# Nanobody changes at the surface of HigB

The target is HigB, an mRNA interferase from Planctomycetia; the sequence shown may be one domain of the protein.

Target sequence: MRIISKKRLQQFWESRKVDSEIAERDFSAWYKLAINTDWANFGALKQTFGTADQVGNCVVFDVGNNRFRLIGRVNYVQGIVYVLKAMDHREYDKKVWIANCGCNSPPPKPPSKLKKERPKDTPPARGQKKGK

Starting nanobody: QVQLQESGGGLVQAGGSLRLSCAASGSVSSITAMGWYRQAPGKLRELVAAIYSNGNINYADSVKGRFTISRDNAKNTVYLQMNSLKAEDTAVYYCNARSFNDDGLIDYWGQGTQVTVSS

In silico complex, binder last:
Amino acid sequence: MRIISKKRLQQFWESRKVDSEIAERDFSAWYKLAINTDWANFGALKQTFGTADQVGNCVVFDVGNNRFRLIGRVNYVQGIVYVLKAMDHREYDKKVWIANCGCNSPPPKPPSKLKKERPKDTPPARGQKKGK
Amino acid sequence: QVQLQESGGGLVQAGGSLRLSCAASGSVSSITAMGWYRQAPGKLRELVAAIYSNGNINYADSVKGRFTISRDNAKNTVYLQMNSLKAEDTAVYYCNARSFNDDGLIDYWGQGTQVTVSS
């Protein structure tokens, strides 16, 4: 995947006062995996990042054993990951990023153009997996 | 490619001071962080101090208040001022530089300089 942009990752870890080296190692490891992998869909992405979650049109990555979260938007056709925001898990739990990153819009739905009047059993806003 | 040259190690009495220097040469415009790691016999290598291109600094808890890292950007050189040295500071000290580019994070290492703190 192409990452747009790696500069946002660098700006995040350089802004950290206590854990900057940890954040640098964790996000650069994430970056190296992402640039060396090509994902056709979210299922393929989860084979690389098993704890990743879809929240509306955003993908949430767990970075550094639950230390950090990366909010991205993935264009699978063009092979691009857009880096929207990086944060610690405490800031992530506040959920302010959902609105600020524009994650409220659902991903396009290719099946059934007819109707889906109410959600079945997949709440859209429950994208986090705490505890890891 | 980046080459690192360390200097300033040696033998010092407990409570004494040393200043380490590390000069970077080669493709230095790509360097995003420089710092110092140390390794004592039978132990894993650990971070001592790092300085980032934006000027932010990170210290290991064991050296806070005793060690000071600084950088001369014009010379691509970092310094580690080590004060109030203890026997537990005895180790080989390695200069480290990191570059972050479209191929990821790359580490560069010096050959190391011995610091020995005697009682």

The site spans HigB's helical residues K6, Q10, W13, E14, S20, E21, E24, R25, S28, Y31, K32 and I35, plus loop residues R16 to D19. Numbering is sequential along each chain, not by an antibody scheme.

However plausible, all structures and binding effects here are computed, not measured. Each mutant is compared with the working design, the best so far.

## N54S

Problem: In the binder's CDR2, N54 rests against target E14 and hydrogen-bonds to its backbone. How would you characterise the effect of N54S on binding?

Solution: Favourable: predicted binding improves, and N54S enters the working design. Serine hydrogen-bonds to the E14 side chain, while binder S53 loses its own bond there. A small hydroxyl may suit this carboxylate better than an amide.

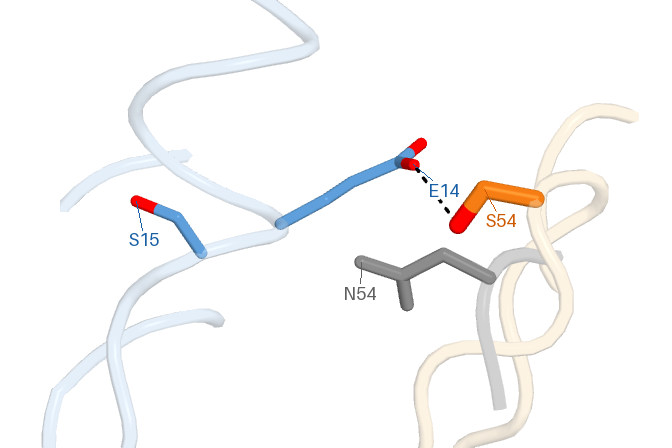
N54S near target E14 and S15, with the old side chain gray, the new one orange and target residues blue. Throughout, dashed lines are the polar contacts of just the one model drawn; the text goes by what most predictions agree on, which may be fewer bonds.

## F100Y

Problem: F100, in the binder's CDR3, nestles among target K6, Q10, W13, S28 and Y31. Does F100Y render the binder less effective?

Solution: Yes, far less effective in the prediction, and no reliable binding pose emerges. Tyrosine adds only a hydroxyl, so the pocket may lack room or a partner for a polar tip.

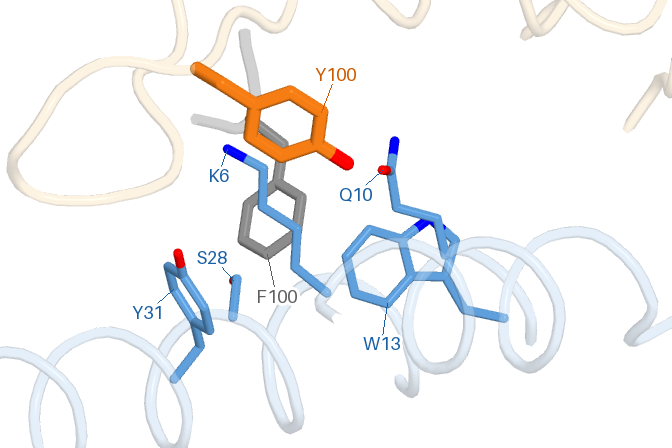
F100Y laid onto the earlier pose, with target K6, Q10, W13, S28 and Y31.

## R98M

Problem: The binder's CDR3 residue R98 lies against target E24 and forms a salt bridge with it, but also sits near positively charged target R25. Would R98M hurt the binder's grip?

Solution: Yes, it is predicted to weaken binding greatly, leaving the pose uncertain. Methionine removes both charge interactions, and the attraction to E24 probably matters more than the repulsion from R25.

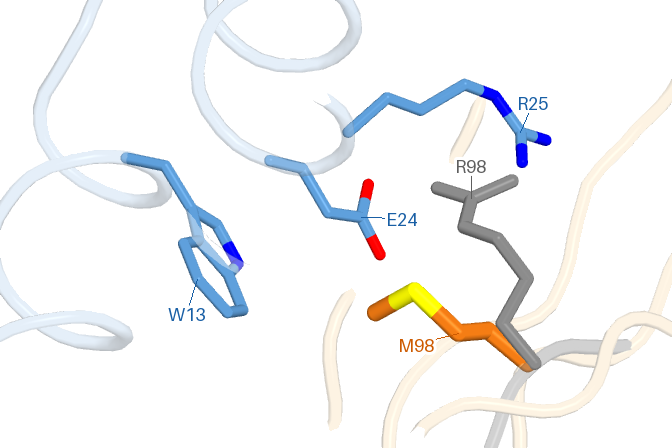
R98M laid onto the earlier pose, with target W13, E24 and R25.

## F100R

Problem: Binder F100 has target W13 and Y31 among its neighbours, and arginine can stack against such rings. Is F100R worth pursuing?

Solution: No, it is predicted to bind far worse, with no dependable placement. Arginine probably fills the pocket poorly and would bring positive charge close to target K6.

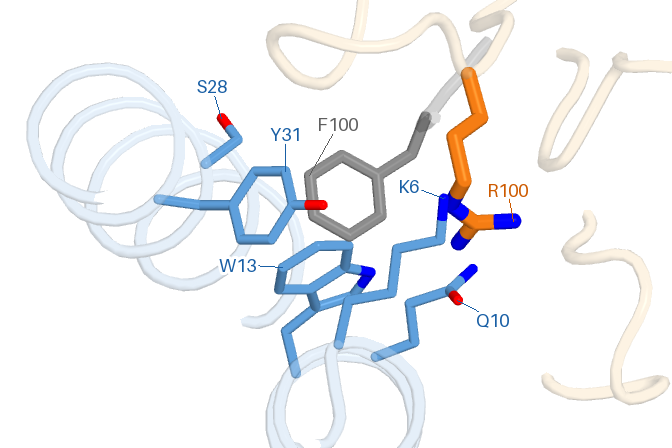
F100R laid onto the earlier pose, with target K6, Q10, W13, S28 and Y31.

## N101T

Problem: N101, in the binder's CDR3, only grazes target K6 and Y31. What effect would you expect from N101T?

Solution: A favourable one: modelled binding improves, and the working design becomes N54S/N101T. Threonine makes the same glancing contacts, while binder D102 now leans on target I35. The contacts explain little, though a branched side chain might steady the loop.

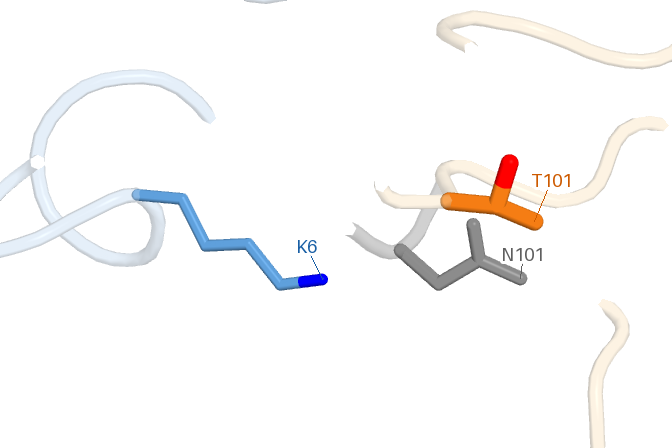
N101T beside target K6.

## D107E

Problem: The binder's CDR3 residue D107 forms a salt bridge with target R25. Does D107E make the binder less effective?

Solution: No, it is predicted to be more effective, and the working design becomes N54S/N101T/D107E. The bridge persists, and glutamate's extra reach may let the binder settle differently. Binder N56 gains hydrogen bonds to target S20 and the R16 backbone, and binder Y52 to the target's E21 backbone. Binder Y52 and N58 lose bonds to S20, and D102 loses one to target Y31.

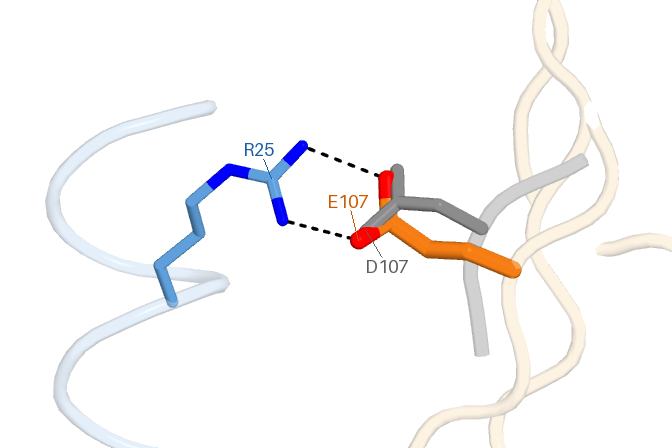
D107E beside target R25.

## F100Y on N54S/N101T/D107E

Problem: Binder F100 keeps its pocket contacts and now also hydrogen-bonds through its backbone to target K6. Would F100Y hurt the grip in this setting?

Solution: Yes, predicted binding again weakens sharply, without a trustworthy pose. The intervening changes apparently do nothing to accommodate the hydroxyl.

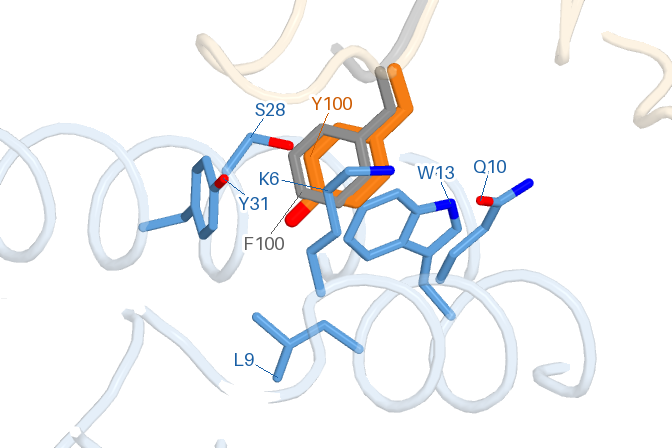
F100Y with target K6, L9, Q10, W13, S28 and Y31.

## D102Q

Problem: D102, in the binder's CDR3, rests on target K6 and forms a salt bridge with it, while its backbone hydrogen-bonds to target Y31. Is D102Q worth pursuing?

Solution: No, it is expected to bind worse. Glutamine keeps the packing and the backbone bond but loses the salt bridge, the likely cause. Binder N58 also loses its bond to the target's E21 backbone.

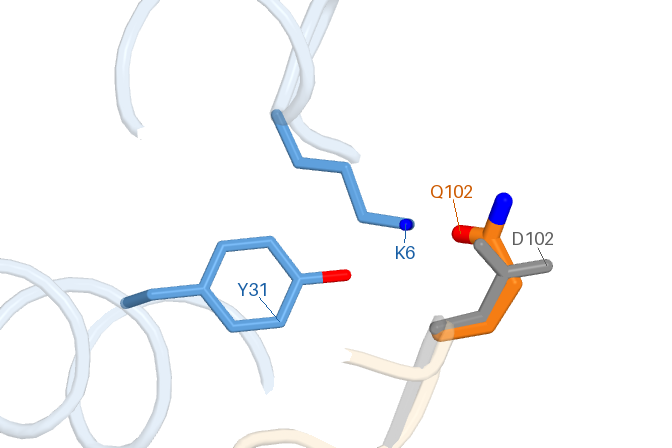
D102Q with target K6 and Y31.

## N56E

Problem: The binder's CDR2 residue N56 touches target E14 and hydrogen-bonds to S20 and the backbones of E14 and R16. How would you characterise the effect of N56E?

Solution: Strongly unfavourable: predicted binding suffers badly. Glutamate still touches E14 but makes none of those bonds, and new contacts by binder Y52 and D102 come with losses elsewhere. Unlike an amide, a carboxylate cannot donate hydrogen bonds, and E14 probably repels it.

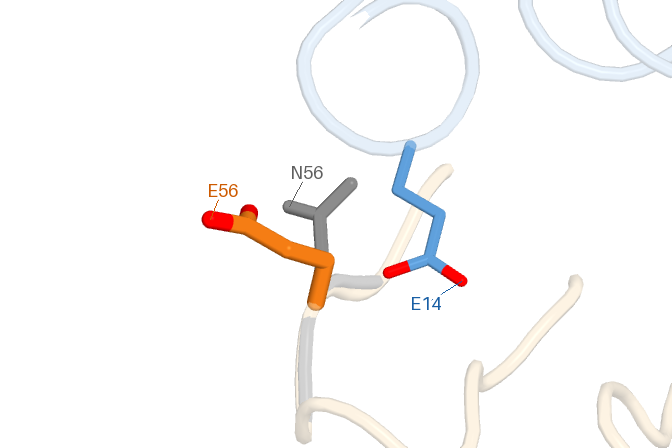
N56E beside target E14, with the old binder laid onto the new pose.

## G104I

Problem: G104, in the binder's CDR3, merely brushes target Y31 and I35. Does G104I, which adds a hydrophobic side chain, render the binder less effective?

Solution: Yes, much less effective by prediction, and the pose becomes unreliable. Such faint contacts do not explain this. The loop may need a backbone shape that favours glycine, or isoleucine may simply not fit.

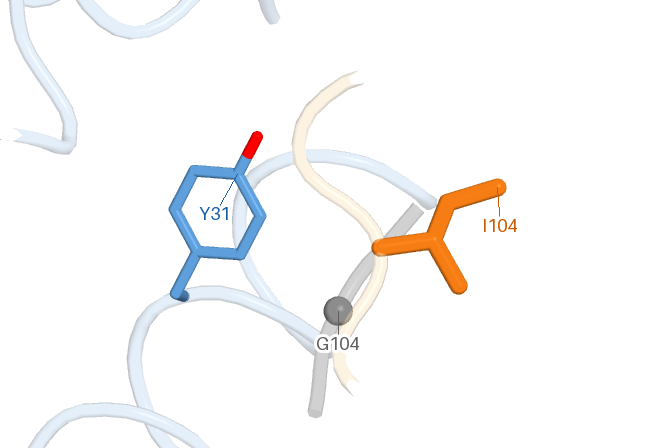
G104I laid onto the earlier pose, beside target Y31.

## Y52D

Problem: Y52, in the binder's CDR2, lies against target W13, E14, S20 and E24, and hydrogen-bonds to E24 and the E21 backbone. Would Y52D hurt the grip?

Solution: Yes, it should weaken binding greatly, and the model finds no convincing pose. Aspartate gives up the ring and hydroxyl and would put negative charge among the target's glutamates, all likely costs.

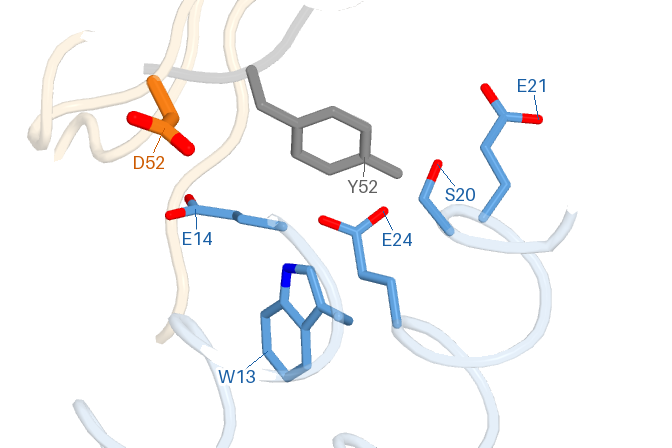
Y52D with target W13, E14, S20, E21 and E24.

## Y52W

Problem: Binder Y52 offers both an aromatic surface and hydrogen bonds to the patch around target E24. Is Y52W, with its larger ring system, worth pursuing?

Solution: No, it is predicted to bind far worse. Tryptophan touches the same residues but loses tyrosine's hydrogen bonds, and binder N56 loses its bonds to target R16 and S20. Binder D102 and L105 gain contacts without compensating. This position seems to need tyrosine's size and hydroxyl together.

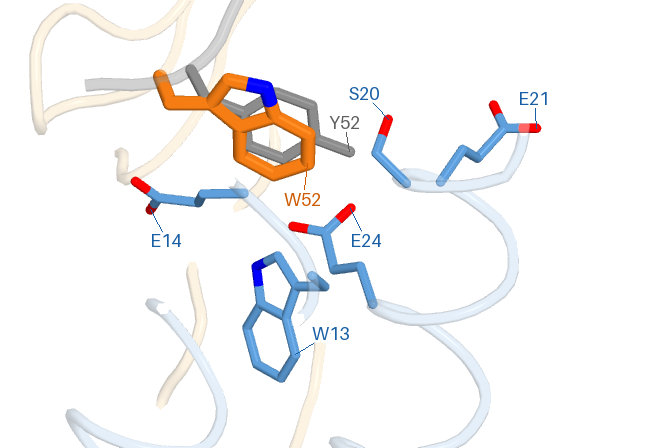
Y52W with target W13, E14, S20, E21 and E24.

## N58F

Problem: The binder's CDR2 residue N58 rests on target S20 and hydrogen-bonds to the backbones of V18 and E21. What effect would you expect from N58F?

Solution: An unfavourable one: computed binding suffers. Phenylalanine lies against target K17 and V18 instead, and binder Y52 loses its packing against target W13 and E24. The new hydrophobic contact apparently cannot repay the lost backbone bonds and that disturbance.

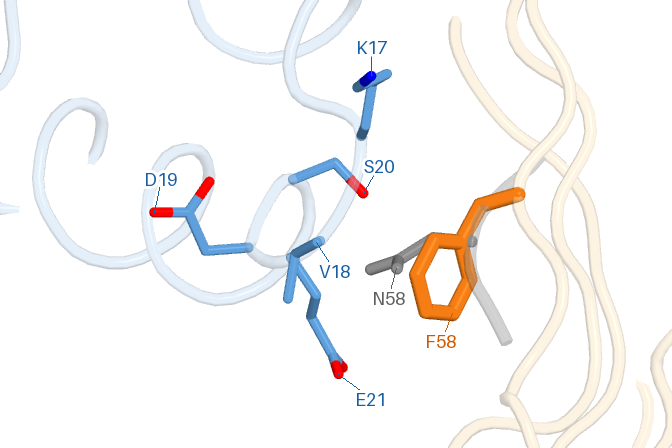
N58F with target K17, V18, D19, S20 and E21.

## F100Q

Problem: Binder F100 touches polar target residues K6, Q10 and S28 as well as aromatic W13 and Y31. Does F100Q make the binder less effective?

Solution: Yes, predicted binding falls steeply, with no credible pose. Glutamine is uncharged and less bulky, so neither charge nor crowding alone explains the results here. Tyrosine, arginine and glutamine all add polarity, suggesting that the pocket prefers a nonpolar ring.

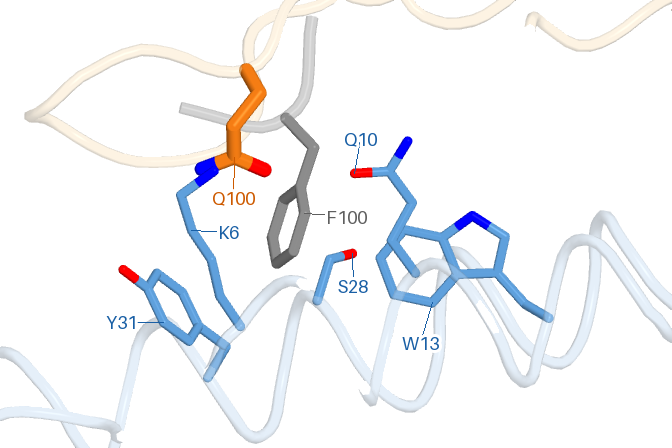
F100Q laid onto the earlier pose, with target K6, Q10, W13, S28 and Y31.

## E107S

Problem: Binder E107 forms a salt bridge with target R25. Would E107S hurt the grip?

Solution: Yes, it is predicted to weaken binding. Serine makes no lasting target contact, and binder framework residue Y37 also loses its hydrogen bond to R25. With glutamate ahead of both aspartate and serine, charge and reach each seem to count.

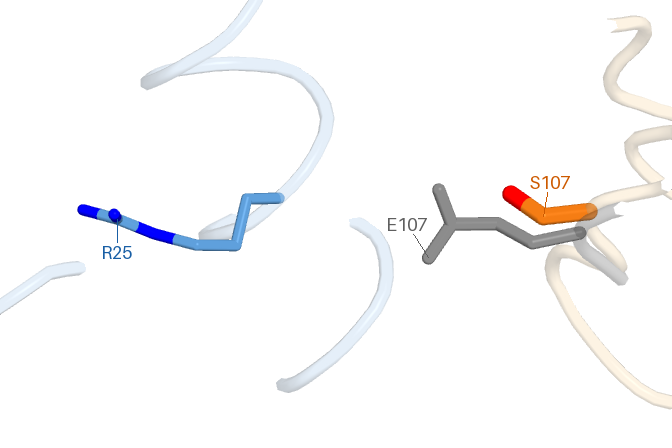
E107S beside target R25.

## What HigB wants from a binder

The best design overall is N54S/N101T/D107E, predicted to bind far better than the start, with a confidently modelled interface.

Final sequence: QVQLQESGGGLVQAGGSLRLSCAASGSVSSITAMGWYRQAPGKLRELVAAIYSSGNINYADSVKGRFTISRDNAKNTVYLQMNSLKAEDTAVYYCNARSFTDDGLIEYWGQGTQVTVSS

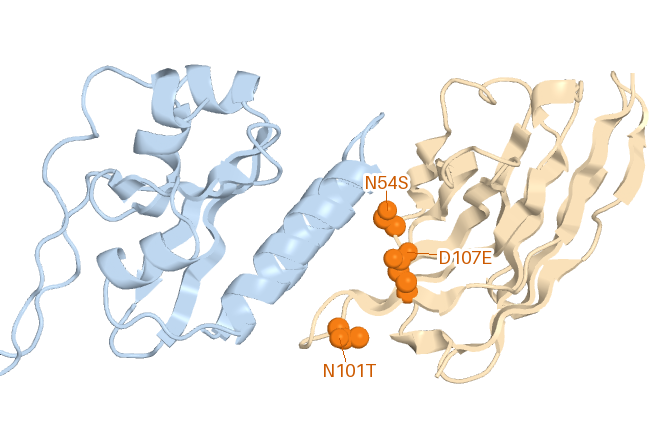
The final complex, with the target pale blue, the binder pale orange and the changed side chains as orange spheres.

In the binder's CDR3, the predictions favour a nonpolar ring, F100, in the pocket by target W13 and Y31. Around it they favour complementary charges: binder R98 for target E24, D102 for K6, and the longer acid E107 for R25. They also prefer threonine at binder position 101 and glycine at 104, although neither makes much contact.

In CDR2, they favour Y52 for both packing and hydrogen bonding, and small, neutral polar side chains at S54, N56 and N58 along the target's E14 to E21 stretch. Binder framework residues Y37 and L47 add contacts around target E21, though neither is varied here.

The predictions argue against polar replacements for binder F100, acids at 52 or 56, and removing any of the salt bridges. They also disfavour added bulk at 52, 58 or 104, where a larger side chain appears to cost hydrogen bonds or loop fit.